# Side-chain swaps in a minibinder against a DUF5753 domain-containing protein

The target was a DUF5753 domain-containing protein.

Target sequence: MAALPYRLHIFDGQYEVLASRRYVVVLDLSVPGYASILSQQLQALTRDARAANEPMDAPRLEVCDAATGTKVLDWSGA

Starting binder sequence: MKKIKLEVKEMKGSKGYSSTTYNLIDETGNNPVMAMIGKEMKNVNEIVKKYMEKLLDAYKKDDDKEIDRIIKEFRKELFEDDKKNQ

Here is the predicted structure of the unmutated complex.
Amino acid sequence: MAALPYRLHIFDGQYEVLASRRYVVVLDLSVPGYASILSQQLQALTRDARAANEPMDAPRLEVCDAATGTKVLDWSGA
Amino acid sequence: MKKIKLEVKEMKGSKGYSSTTYNLIDETGNNPVMAMIGKEMKNVNEIVKKYMEKLLDAYKKDDDKEIDRIIKEFRKELFEDDKKNQ
Repeated sequence: MAALPYRLHIFDGQYEVLASRRYVVVLDLSVPGYASILSQQLQALTRDARAANEPMDAPRLEVCDAATGTKVLDWSGA
Repeated sequence: MKKIKLEVKEMKGSKGYSSTTYNLIDETGNNPVMAMIGKEMKNVNEIVKKYMEKLLDAYKKDDDKEIDRIIKEFRKELFEDDKKNQ
């Protein structure tokens, strides 16, 4: 599988936060390093959301194909 | 114009994997765009560098339509490069 750009959306449970921001990551989901990148991004985006007064009790990412918008992955840090 | 820089780092991921990361970093330390390439995929480094530079310019201008166009072109060129190497 090739390296591809994905949109990241940061959520608190079912509620998207920071929806006006445009986070993009380029990942190859077949390469074993991608989990470390997603964990780093989750931590950074949770910090950003908390600074914007979001509680972030259940932080998670949805990883979406950048061209189609289709969700390809949910990520909660594990 | 936003103050954004492109930073390139070699990173070690979990379990000892290493990669090259291309980071756009704004003046608050936020990282709106990151590309990660494992060492086995060095043949795509020039494509990634080209598009990260284009994204840098578009993010400085806060031009959402241009960002979307660049991402679609980036995806298309990466996909076509992968097909060429099959």

All structures and binding effects here were computed rather than measured, so experiments might show something different.

## 1. Phe79Ile

The predicted binding call for Phe79Ile was a large gain. Phe79, on the binder's second helix, had made no lasting contact with the target, whereas isoleucine settled against target Leu4. The shorter, branched side chain probably fitted beside that leucine better than a flat ring could. This candidate became the working design.

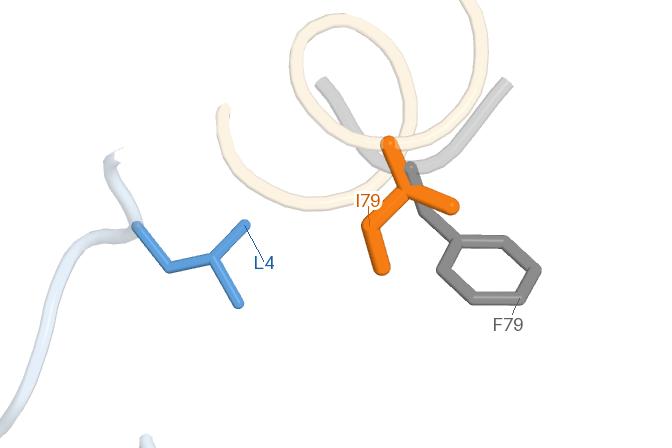
Phe79Ile is shown with target Leu4, the old side chain in gray, the new one in orange and the target residue in blue. In every panel, a dashed line is a polar contact in that particular model; the text follows the consensus of the predictions, so the two can differ.

## 2. Ala35Leu

Carrying Ala35Leu, the binder was predicted to bind more weakly than the working design. Ala35, on the third strand, had rested on target Val26; leucine met target Gln41 instead, and the binder shifted. Binder Ile37 picked up a contact with the target's own Ile37, but target Val24 lost its backbone hydrogen bonds to binder Pro32 and Met34 and its packing with binder Val33. The extra bulk seemed to pry the paired strands apart, so alanine stayed.

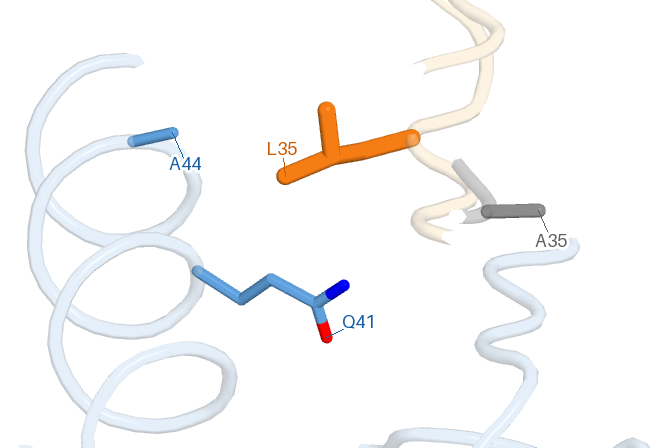
Ala35Leu is shown with target Gln41 and Ala44, the old binder laid onto the new pose.

## 3. Phe74Arg

If Phe74Arg were made, the prediction ran, binding would be severely compromised. Phe74, on the second helix, had covered target Pro5 and Val26. With arginine the binder could not be placed reliably, leaving no new contacts to interpret. A charge was presumably a poor replacement for a ring on that nonpolar patch, and the swap was dropped.

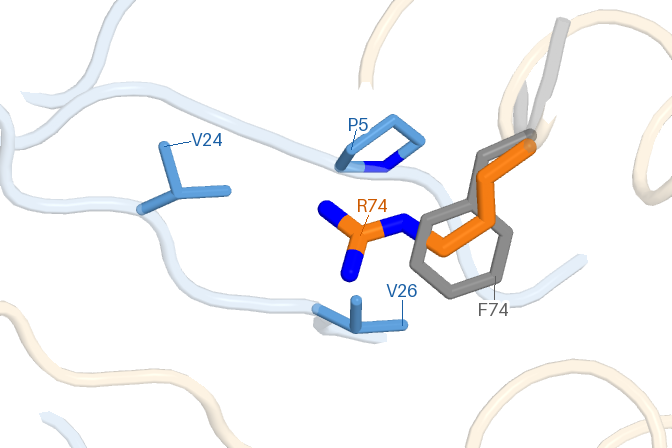
Phe74Arg is shown with target Pro5, Val24 and Val26.

## 4. Tyr59Leu

The computed verdict on Tyr59Leu was detrimental. From the first helix, Tyr59 had hydrogen-bonded to the backbone of target Arg22. Leucine, shorter and without a hydroxyl, kept no regular contact with the target. The missing bond was the likely cost, and tyrosine was retained.

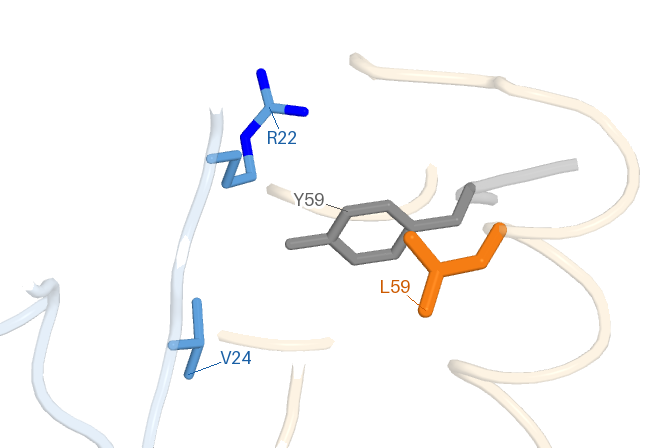
Tyr59Leu appears with target Arg22 and Val24.

## 5. Gln86Leu

Modelled engagement of the target waned with Gln86Leu. This was the binder's C-terminal residue, and neither side chain touched the target consistently, so the contacts did not explain the loss. Glutamine stayed.

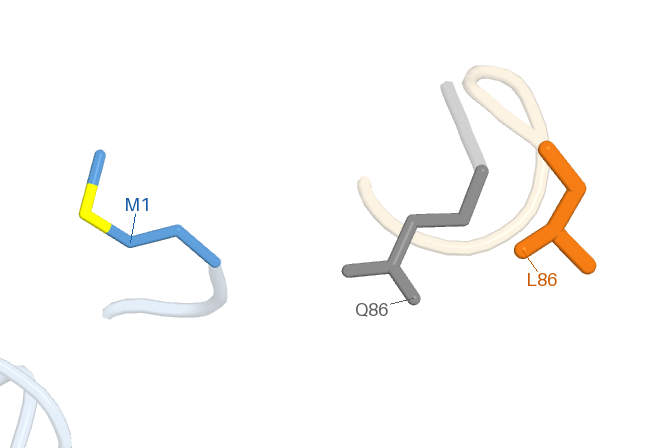
Gln86Leu appears with target Met1.

## 6. Leu78Lys

For Leu78Lys, the predicted binding call was a loss. Leu78, on the second helix, had lain against target Leu4. Lysine kept that contact and reached target Ala3, while binder Arg75 also came against Leu4. The added contacts probably failed to repay the cost of bringing a charge beside nonpolar residues, and the candidate was set aside.

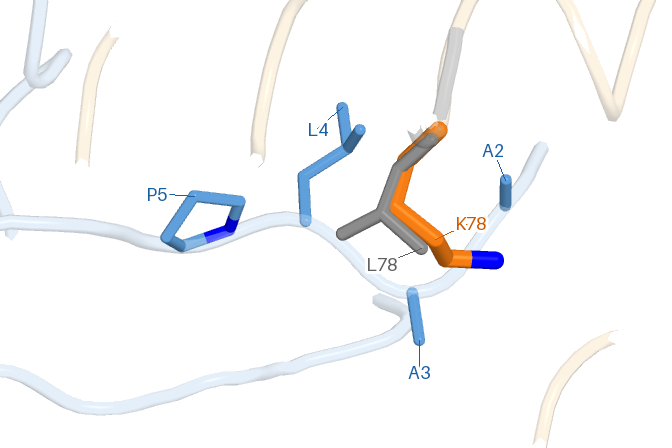
Leu78Lys is drawn with target Ala2, Ala3, Leu4 and Pro5.

## 7. Asp57Glu

With Asp57Glu, the binder formed a stronger predicted interaction than the working design did. Neither acid at this first-helix position made a persistent target contact, so the interface offered no explanation. Glutamate generally suits a helix better than aspartate and may have steadied the fold. The swap joined Phe79Ile in the working design.

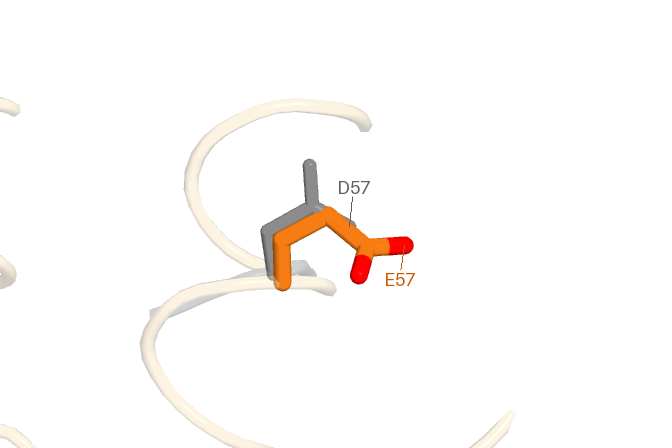
Asp57Glu is shown with no target residue close enough to be drawn.

## 8. Asn30Gln

Were Asn30Gln made, binding would be expected to suffer badly. Asn30, in a binder loop, had only grazed target Arg21 and Asp48; glutamine hydrogen-bonded to the former and leaned on the latter. Those contacts looked favorable and did not account for the result. The working design kept asparagine.

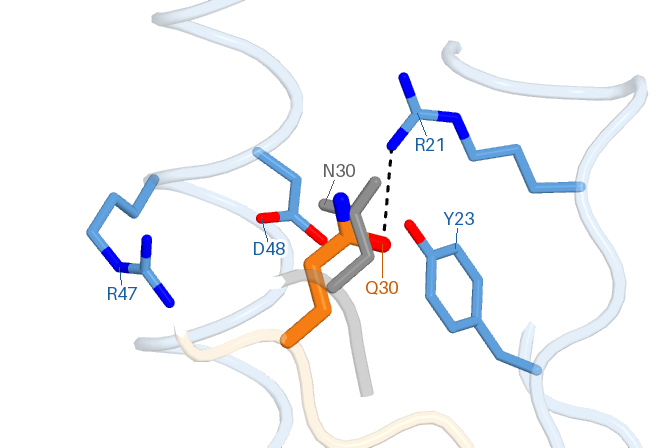
Asn30Gln is drawn with target Arg21, Tyr23, Arg47 and Asp48.

## 9. Asp62Ile

Asp62Ile drew a strongly detrimental verdict in the predictions. The position lay in the loop between the binder's helices, and neither residue held a target contact. Aspartate often supports turns and helix starts, so the damage may have been to the binder's local shape. The swap was not kept.

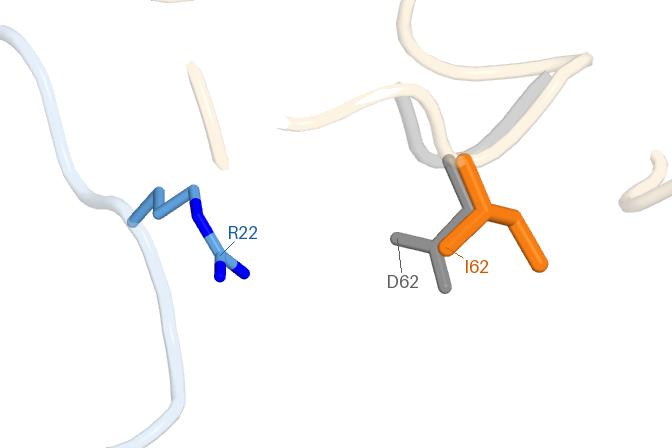
Asp62Ile is shown with target Arg22.

## 10. Arg75Gly

Predicted engagement of the target weakened with Arg75Gly. From the second helix, Arg75 had packed against target Pro5 and formed a salt bridge with target Asp65. Glycine merely brushed target Leu4 and Pro5. Lost packing, lost charge pairing and a more flexible helix could each have contributed, and arginine remained.

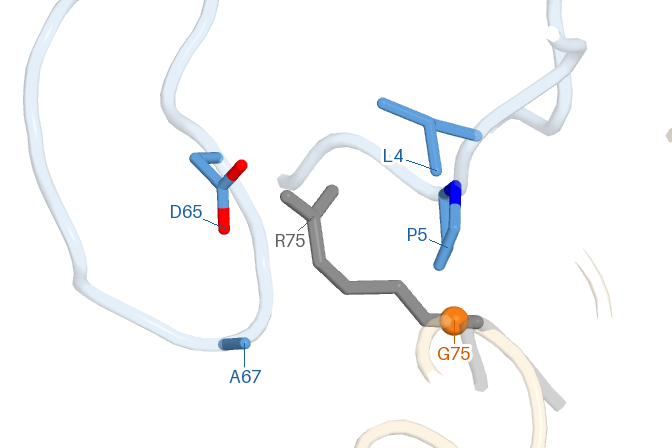
Arg75Gly appears with target Leu4, Pro5, Asp65 and Ala67.

## 11. Ile71Met

The computed binding call for Ile71Met was a large loss. Ile71, also on the second helix, had sat on target Pro5, and methionine touched both that proline and target Val24. The wider reach did not explain the loss, though a compact, branched side chain may have fitted better than a long, flexible one. Isoleucine was kept.

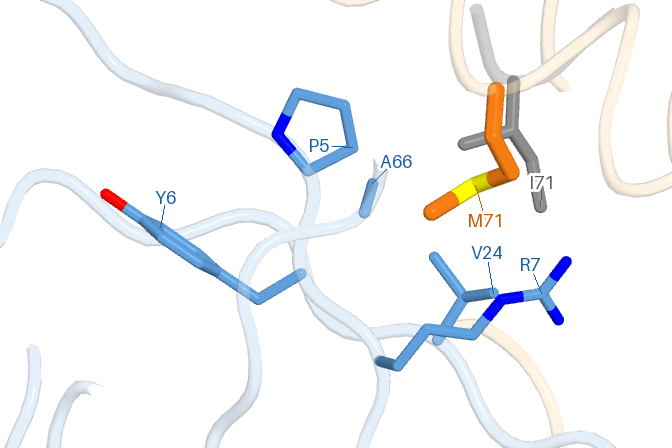
Ile71Met is drawn with target Pro5, Tyr6, Arg7, Val24 and Ala66.

## 12. Ile79Ala

Carrying Ile79Ala, the binder made a far weaker modelled interaction than the working design. Alanine scarcely reached target Leu4, where isoleucine had packed. Together with the original phenylalanine, this suggested that size and shape both mattered, since neither a methyl nor a large ring reproduced the contact. Ile79 stayed.

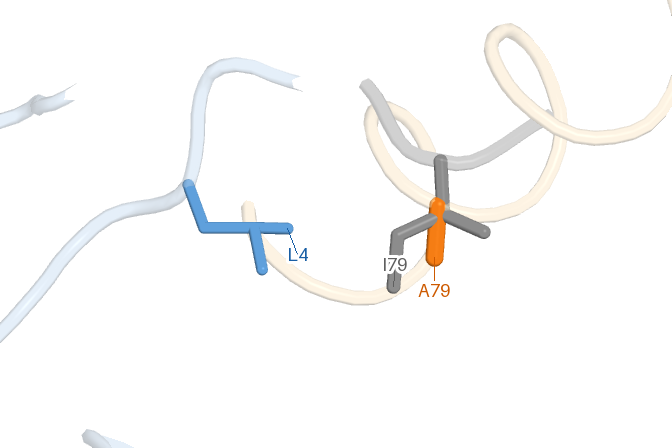
Ile79Ala is shown with target Leu4.

## 13. Asp62Gly

If Asp62Gly were made, binding would be expected to weaken. Glycine, like aspartate, made no sustained target contact from this loop. With both a bulky and a minimal replacement disfavored, the likeliest reading was that aspartate's own side chain helped organize the loop, though the contacts could not show it. Aspartate was again retained.

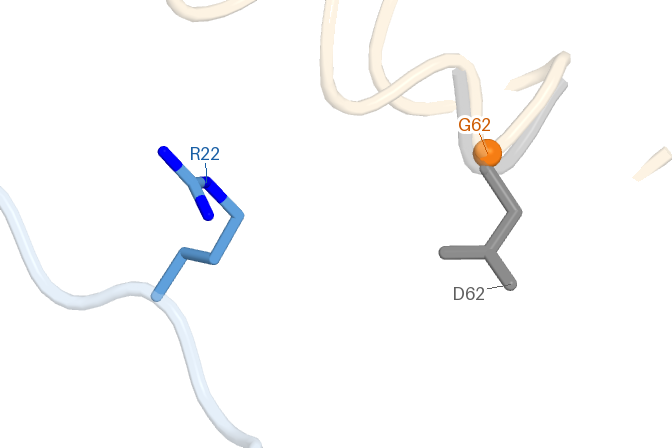
Asp62Gly appears with target Arg22.

## 14. Met34Glu

The predicted verdict on Met34Glu was heavily detrimental. Met34, on the third strand, had made backbone hydrogen bonds to target Val24 and Val26 while its side chain lay against target Ile37 and Gln41. Glutamate preserved the backbone bonds and hydrogen-bonded to Gln41, but the packing disappeared. A polar bond apparently could not replace nonpolar cover on the target's helix, and the swap was discarded.

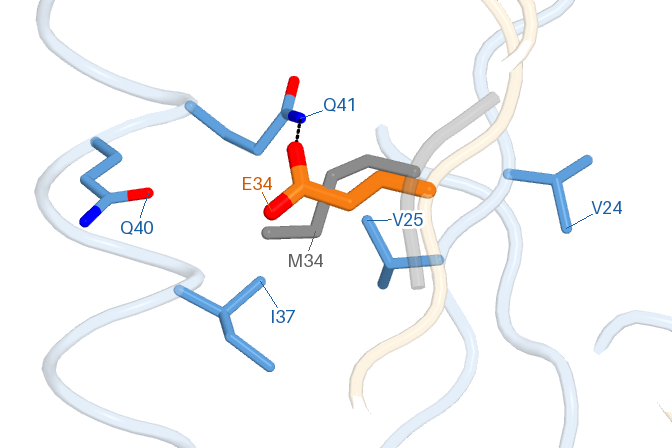
Met34Glu is drawn with target Val24, Val25, Ile37, Gln40 and Gln41.

## 15. Asp64Lys

Computed engagement of the target fell sharply with Asp64Lys. Asp64, early in the second helix, had packed against target Arg22 and formed a salt bridge with it; lysine put a like charge there instead. Binder Met41 gained a contact with target Asp28, but binder Asp68 lost its salt bridge to target Arg7, and binder Phe74 and Leu78 came off target Pro5 and Leu4, respectively. Repulsion plausibly unsettled the helix along its length, and Asp64 stayed.

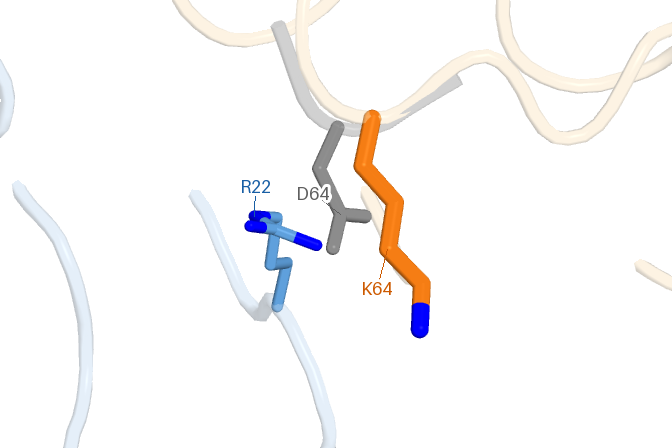
Asp64Lys is shown with target Arg22.

## 16. Ile37Met

The predicted call for Ile37Met was a large loss of binding. The binder's Ile37, on the third strand, had only skimmed target Ala3 and Val26, and methionine kept just the light touch on Val26. Binder Asp68 lost its salt bridge to target Arg7, and binder Leu78 its packing on target Leu4. The effect looked indirect, perhaps through how the strand supported the second helix. The swap was dropped.

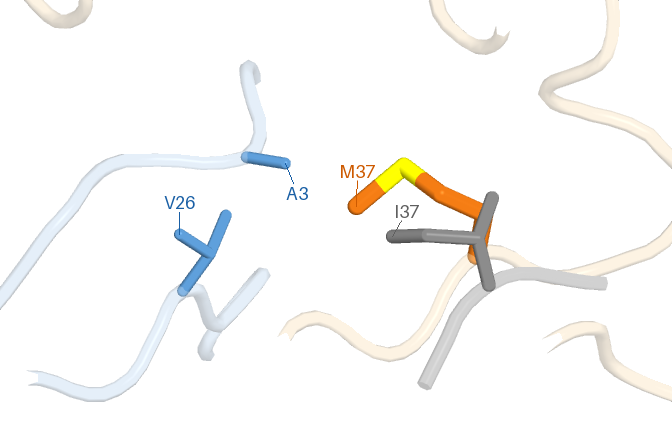
Ile37Met appears with target Ala3 and Val26.

## 17. Pro32Trp

Carrying Pro32Trp, the binder formed a much stronger predicted interaction than the working design. Pro32, on the third strand, had contributed a backbone hydrogen bond to target Val24. Tryptophan kept it and also packed against target Arg21 and Tyr23, both good partners for a broad aromatic ring. Elsewhere, binder Ile71 gained contact with target Val24, while binder Asp68 lost its salt bridge to target Arg7. The new packing probably outweighed that loss, and the swap was carried forward.

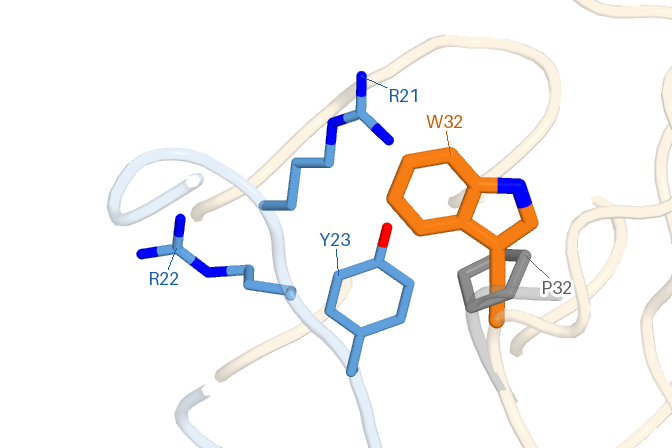
Pro32Trp is drawn with target Arg21, Arg22 and Tyr23.

## The resulting design

The best design combined Pro32Trp, Asp57Glu and Phe79Ile. It was predicted to bind far better than the start, with a confidently modelled interface.

Final binder sequence: MKKIKLEVKEMKGSKGYSSTTYNLIDETGNNWVMAMIGKEMKNVNEIVKKYMEKLLEAYKKDDDKEIDRIIKEFRKELIEDDKKNQ

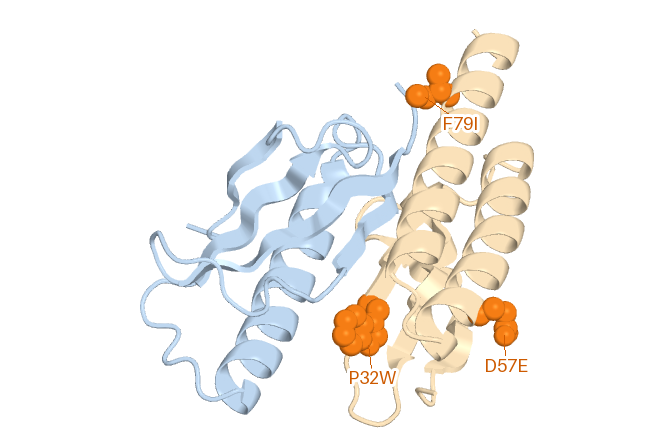
The whole final complex is shown with the target in pale blue, the binder in pale orange and the side chains that differ from the start as orange spheres.

## What this target wanted from a binder

The predictions favored a binder strand paired through its backbone with target Val24 and Val26. Along it, they preferred tryptophan at 32 against target Arg21 and Tyr23, methionine at 34 against the target's helix, and a small alanine at 35. Binder Met36 also packed on that helix but was never varied.

On the binder's second helix, they favored well-fitted nonpolar side chains over target Leu4, Pro5, Val24 and Val26: isoleucine at 71 and 79, phenylalanine at 74 and leucine at 78. Polar partners flanked this patch, with binder Tyr59 and Asp64 holding target Arg22 and binder Arg75 pairing with target Asp65. Binder Asn30, Ile37, Glu57, Asp62 and Gln86 were also preferred to the alternatives tried, despite little or no direct contact.

The predictions argued against bulk at 35, charge at 34, 74 or 78, a positive residue facing target Arg22, and cutting back the side chains at 59, 75 or 79. Extra contacts alone were a poor guide, since swaps at 30, 71 and 78 each added some and still lowered predicted binding.